# An antibody Fv against dTDP-4-dehydrorhamnose 3,5-epimerase

The target is dTDP-4-dehydrorhamnose 3,5-epimerase from Pseudomonadota, an enzyme of bacterial rhamnose biosynthesis. The site is formed mostly by loops, with a few strand residues.

Target sequence: MIEGVIKTDLTIVPMNTGSILHAYLKTQNAHIDIQEIYFSTIQHESIRAWKCHTQMTINLSVVSGSIKIAMIDGRKNSTSYLSIDEIILSQSPYFRLTIPPGIWYGFLGLTSPDSIICNIADLAHDPKEIMRKDYNDFDYTF

The binder is an antibody Fv, with heavy (HC) and light (LC) chains each numbered sequentially. Residues without a chain label belong to the target.

Starting design: VH: QVQLQQPGAELVKPGASVKVSCKASGYTFTNYSTYWVKQRPGQGLEWIGRINSENGKTNYNQKFKGKATLTVDKSSSTAYMQLSSLTSEDSAVYYCAISTPYPFGTMVYWGQGTSVTVSS VL: DIVMTQSQKFMSTSVGDRVSVTCKASQNVIAFFAWYQQKPGQSPKALIYSATRRLSGVPDRFTGSGSGTDFTLTISNVQSEDLAEYFCQQFYDATSTFGAGTKLELK

All structures and binding effects here are computational predictions, not experimental measurements. Each trial modifies the incumbent, the best design so far.

## Trial 1: LC Thr52Ile and LC Tyr92Gly

Once LC Thr52Ile and LC Tyr92Gly are introduced, the predicted interaction weakens. The swaps remove a hydroxyl that hydrogen-bonds to Gln55 and a ring that rests against Lys76. The variant cannot be placed reliably on the target, and either loss could be responsible. The starting design stays.

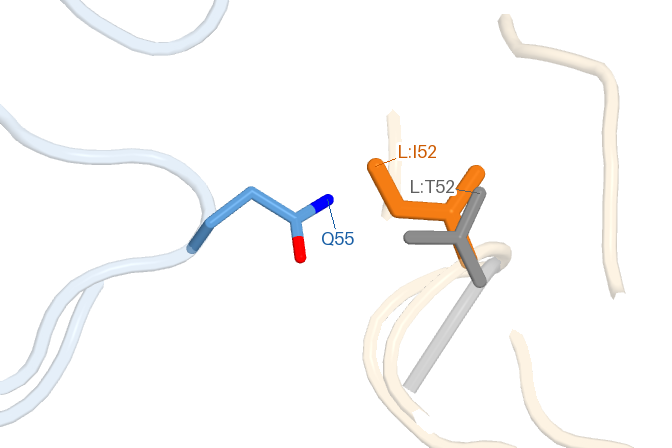
LC Thr52Ile beside Gln55, with the old side chain gray, the new one orange and target residues blue. Throughout, dashed lines are the polar contacts of just the one model drawn; the text follows the consensus of the predictions, so the two can differ.

## Trial 2: HC Asn52Thr and LC Phe32Tyr

HC Asn52Thr with LC Phe32Tyr is predicted to reduce affinity sharply. In the incumbent, HC Asn52 hydrogen-bonds to Thr79, and LC Phe32 lies against Thr54 and Gly102. Both swaps look conservative, yet no dependable binding geometry emerges to show which is poorly tolerated. Neither is kept.

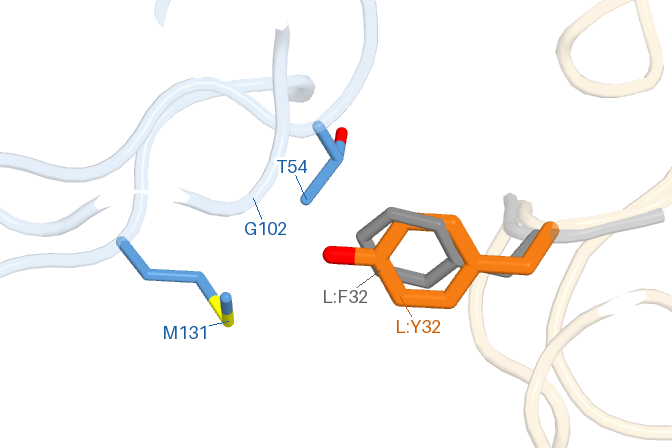
LC Phe32Tyr with Thr54, Gly102 and Met131.

## Trial 3: LC Tyr92Phe

For this binder, LC Tyr92Phe is roughly neutral for computed binding. Where tyrosine leans on Lys76, phenylalanine only grazes Lys76 and Asn77, while LC Ala31 gains contact with Gln55. The hydroxyl appears dispensable, but the incumbent stands.

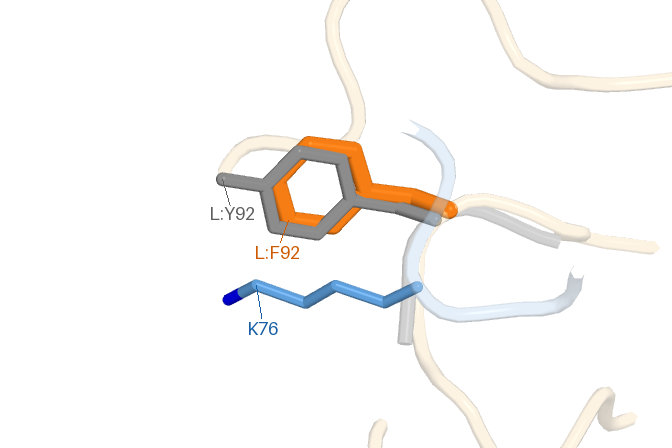
LC Tyr92Phe beside Lys76.

## Trial 4: HC Phe104Tyr and LC Ile30Leu

Modeled together, HC Phe104Tyr and LC Ile30Leu appear to enhance binding. HC Phe104 sits against Glu3, Arg75 and Ser78. Tyrosine retains the Glu3 and Arg75 contacts and adds hydrogen bonds to Glu3 and the Asn77 backbone, plausibly suiting these polar surroundings. LC Leu30 keeps Thr54 and also reaches Met131, while HC Arg50 gains contact with Thr79. The credit cannot be divided, and both swaps are carried forward.

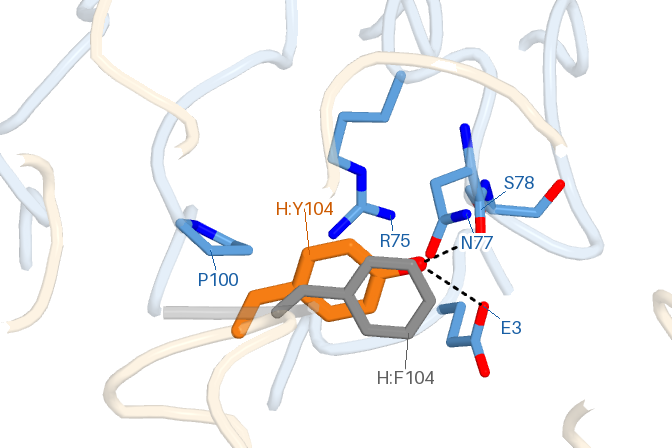
HC Phe104Tyr among Glu3, Arg75, Asn77, Ser78 and Pro100.

## Trial 5: HC Asn59Leu

With HC Asn59Leu in place, the predicted interaction strengthens greatly. In CDR-H2, asparagine merely skims the loop from Lys76 to Thr79. Leucine settles against Asn77 and Ser78, although HC Arg50 loses its Thr79 contact. Even a polar loop offers surface to bury, and a close nonpolar fit probably serves better than a loosely engaged amide. This becomes the incumbent.

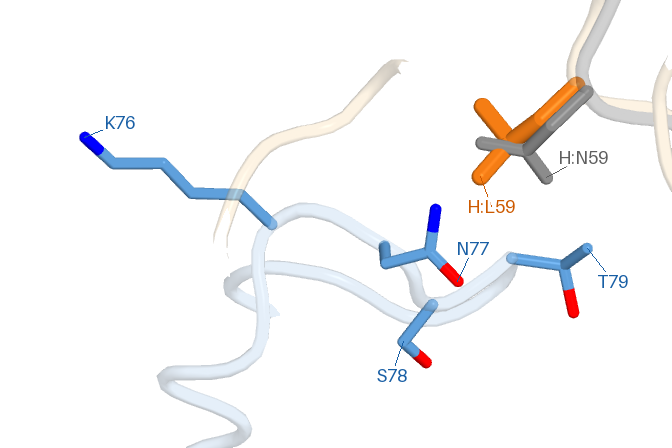
HC Asn59Leu beside Lys76, Asn77, Ser78 and Thr79.

## Trial 6: HC Tyr102His and LC Asp93Leu

Compared with the incumbent, HC Tyr102His plus LC Asp93Leu is expected to lower affinity substantially. The first shrinks a CDR-H3 ring that contacts Thr57. The second puts a hydrophobic side chain where the backbone hydrogen-bonds to Asn77. The resulting complex is too uncertain to reveal new contacts, and the pair is dropped.

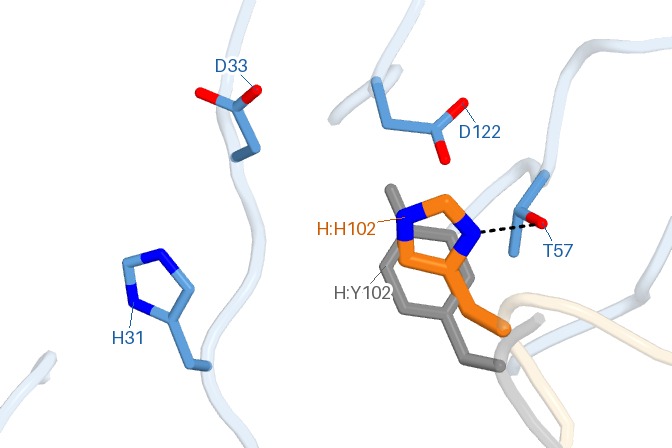
HC Tyr102His with His31, Asp33, Thr57 and Asp122.

## Trial 7: HC Leu59Val

HC Leu59Val severely hinders predicted binding. Valine contacts Thr79 instead of leucine's partners, Asn77 and Ser78. Hydrophobicity alone seems insufficient: the shorter, beta-branched side chain probably lacks the necessary reach. Leucine stays.

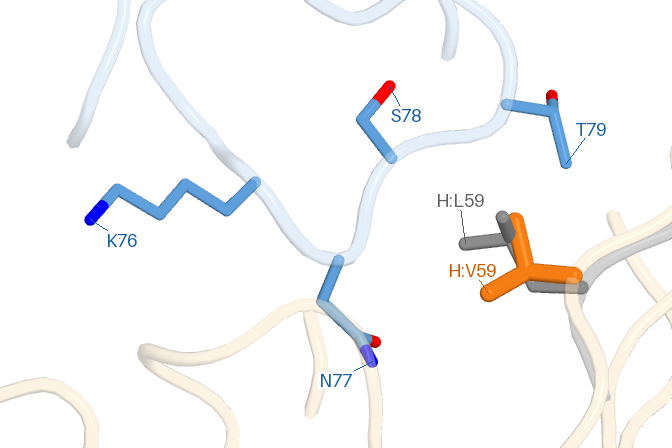
HC Leu59Val beside Lys76, Asn77, Ser78 and Thr79.

## Trial 8: HC Asn52Ser

The swap modeled here is HC Asn52Ser, and it appears to leave binding essentially unaffected. Serine still touches Thr79 but gives up asparagine's hydrogen bond, suggesting that this bond adds little. Loss of the amide alone therefore seems unlikely to explain trial 2. The incumbent is retained.

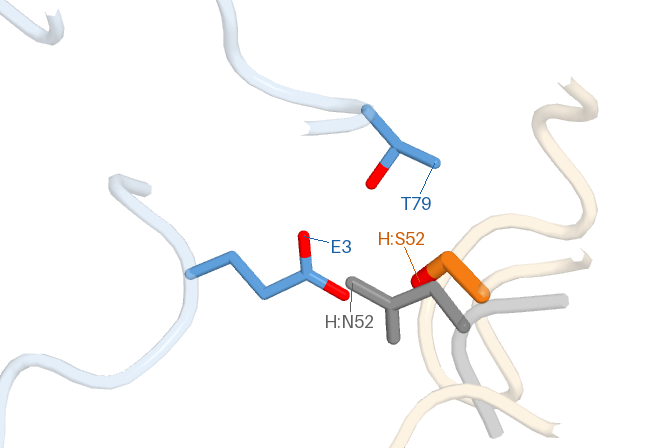
HC Asn52Ser with Glu3 and Thr79.

## Trial 9: HC Ser99Glu

Once HC Ser99Glu is introduced, the computed interaction strengthens. Neither side chain makes lasting contact with the target, so contacts do not explain the gain. An effect on the shape of CDR-H3 is conceivable. The swap joins the incumbent.

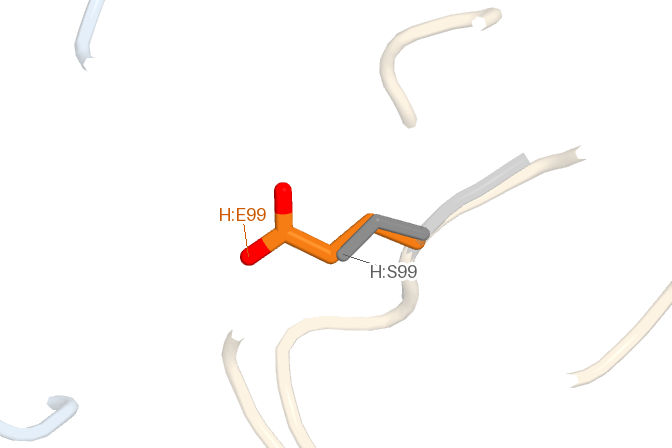
HC Ser99Glu, with no target residue close enough to be drawn.

## Trial 10: HC Tyr35Gln and LC Phe91Tyr

HC Tyr35Gln with LC Phe91Tyr is predicted to enhance affinity. HC position 35 loses its faint contact with Asn77, while either ring at LC position 91 just brushes that residue. Elsewhere, HC Tyr104 gains Gly4, HC Lys57 loosens from Thr79, and LC Asp93 loses its backbone hydrogen bond to Asn77. These mixed shifts offer no clear cause. Both swaps are kept.

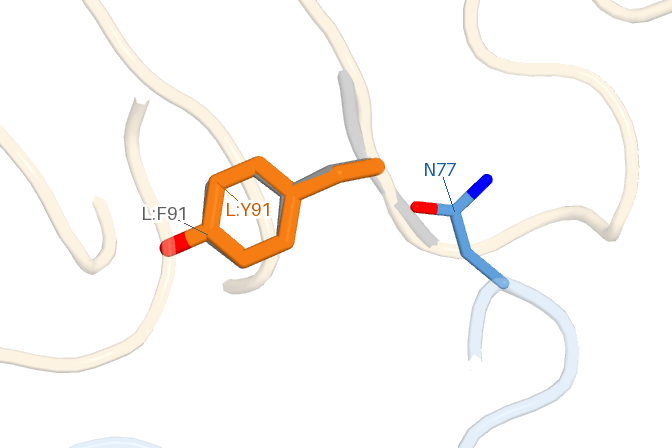
LC Phe91Tyr beside Asn77.

## Trial 11: LC Thr52Ile and LC Ala94Pro

For this binder, LC Thr52Ile with LC Ala94Pro hinders predicted binding. Proline preserves alanine's Lys76 contact and backbone hydrogen bond to Asn77. Isoleucine touches Gln55 but cannot hydrogen-bond through its side chain, and the backbone bond from LC Ser50 to Gln55 also disappears. Together with trial 1, this casts suspicion on isoleucine, though it is never tested alone. The pair is discarded.

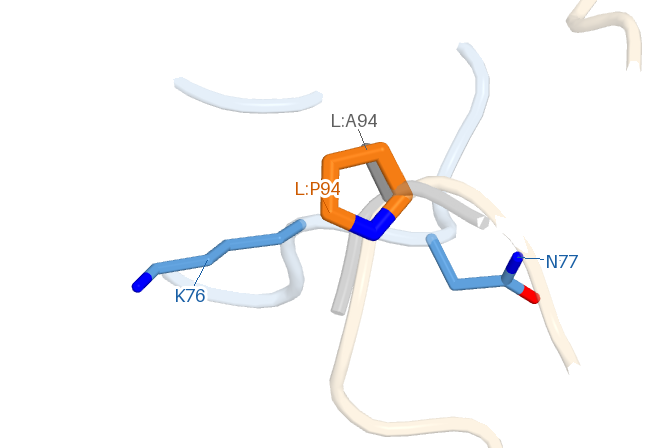
LC Ala94Pro beside Lys76 and Asn77.

## Trial 12: HC Tyr102Asp and HC Tyr104Val

Modeled as a pair, HC Tyr102Asp and HC Tyr104Val appear to impair binding. HC Tyr102 now spans Ala30, His31, Ile32, Thr57 and Asp122, hydrogen-bonding to the last. Aspartate abandons these contacts and brings negative charge near Asp122. Valine keeps Pro100 but loses Gly4 and Arg75, and LC Ala31 leaves Thr54. Repulsion and lost surface may both contribute. The tyrosines stay.

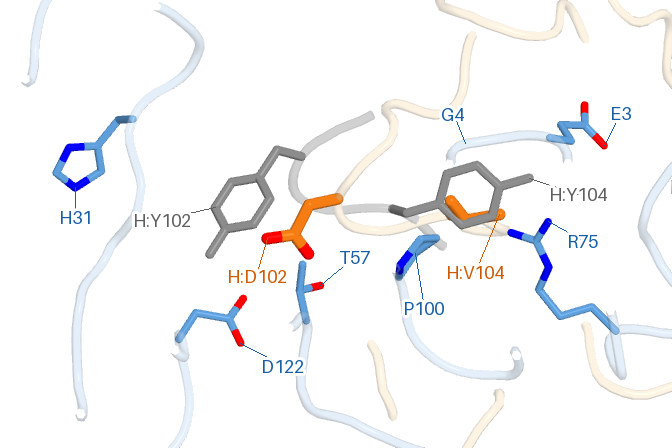
HC Tyr102Asp and HC Tyr104Val with Glu3, Gly4, His31, Thr57, Arg75, Pro100 and Asp122.

## Trial 13: HC Lys57Arg

After HC Lys57Arg, the predicted interaction persists largely unaltered. Lysine hardly meets Thr79, whereas arginine hydrogen-bonds to its backbone, and HC Leu59 regains Ser78. The new bond may merely replace one made with water. The swap is not adopted.

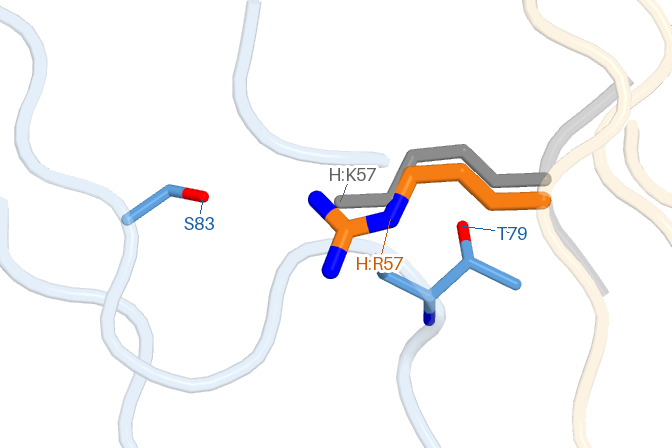
HC Lys57Arg with Thr79 and Ser83.

## Trial 14: HC Leu59Asn and HC Met107Ala

Against the incumbent, HC Leu59Asn with HC Met107Ala is predicted to reduce affinity. Asparagine trades leucine's firm Asn77 contact for a glancing one, consistent with trial 5. Neither residue at HC position 107 steadily touches the target, though an indirect effect is possible. Among other shifts, HC Tyr104 regains a hydrogen bond to Glu3, but HC Glu99 approaches that like-charged residue. Neither swap is kept.

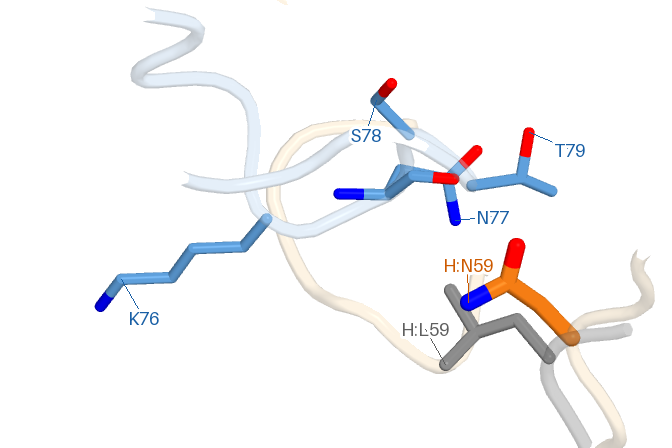
HC Leu59Asn beside Lys76, Asn77, Ser78 and Thr79.

## Trial 15: HC Tyr102Trp and LC Arg53Phe

HC Tyr102Trp with LC Arg53Phe hinders computed binding. Tryptophan keeps His31, Thr57 and Asp122 but loses Ala30, Ile32 and the hydrogen bond to Asp122. Phenylalanine lies against Gln55 and Leu123, forfeiting arginine's salt bridge to Asp122 and its hydrogen bonds to the Gln55 and Asp122 backbones. Both swaps strip polar partners from Asp122, a likely shared cost. The incumbent remains.

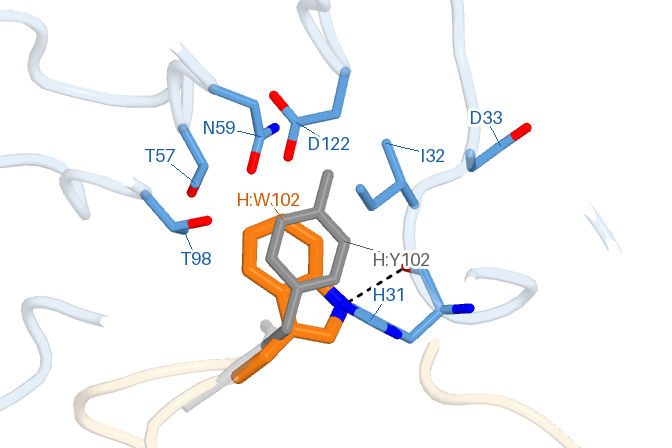
HC Tyr102Trp with His31, Ile32, Asp33, Thr57, Asn59, Thr98 and Asp122.

## The final design

The best design comes from trial 10 and carries HC Tyr35Gln, HC Asn59Leu, HC Ser99Glu, HC Phe104Tyr, LC Ile30Leu and LC Phe91Tyr. It is predicted to bind far better than the start, with a confidently modeled interface.

Final sequence: VH: QVQLQQPGAELVKPGASVKVSCKASGYTFTNYSTQWVKQRPGQGLEWIGRINSENGKTLYNQKFKGKATLTVDKSSSTAYMQLSSLTSEDSAVYYCAIETPYPYGTMVYWGQGTSVTVSS VL: DIVMTQSQKFMSTSVGDRVSVTCKASQNVLAFFAWYQQKPGQSPKALIYSATRRLSGVPDRFTGSGSGTDFTLTISNVQSEDLAEYFCQQYYDATSTFGAGTKLELK

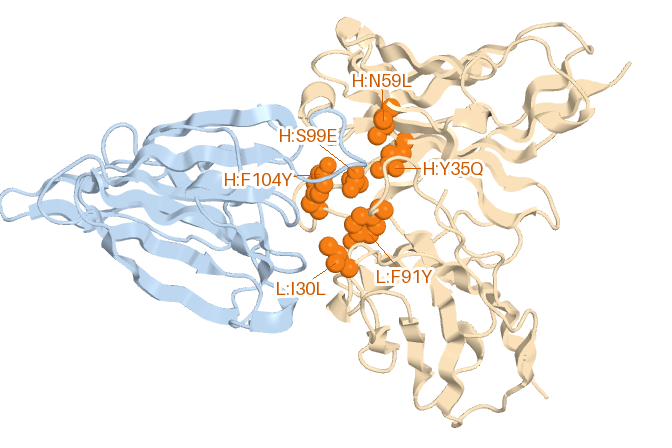
The final complex, with the target pale blue, the binder pale orange and side chains that differ from the start as orange spheres.

## What this target wants

The predictions most clearly favor leucine at HC position 59, against Asn77, over valine or asparagine. They also favor tyrosines at HC positions 102 and 104, the first spanning Ala30 to Ile32, Thr57 and Asp122, the second covering Gly4, Arg75 and Pro100. LC Leu30 and LC Phe32 supply nonpolar surface around Thr54. These latter preferences rest on paired swaps and are less certain.

The favored design also satisfies the target's polar groups. Glu3 meets HC Arg50 and HC Ser33, Asp122 meets LC Arg53, Gln55 meets LC Thr52 and the LC Ser50 backbone, and Asn77 meets HC Arg50 and the LC Ala94 backbone. HC Glu99, and HC Gln35 paired with LC Tyr91, are favored without an evident contact to explain them.

The predictions argue against placing negative charge beside Asp122, shrinking the CDR-H3 rings, or giving Gln55 and Asp122 hydrophobic side chains in place of hydrogen-bonding ones. Adding or removing a hydrogen bond at Thr79 appears to matter much less than fitting the neighboring stretch around Asn77.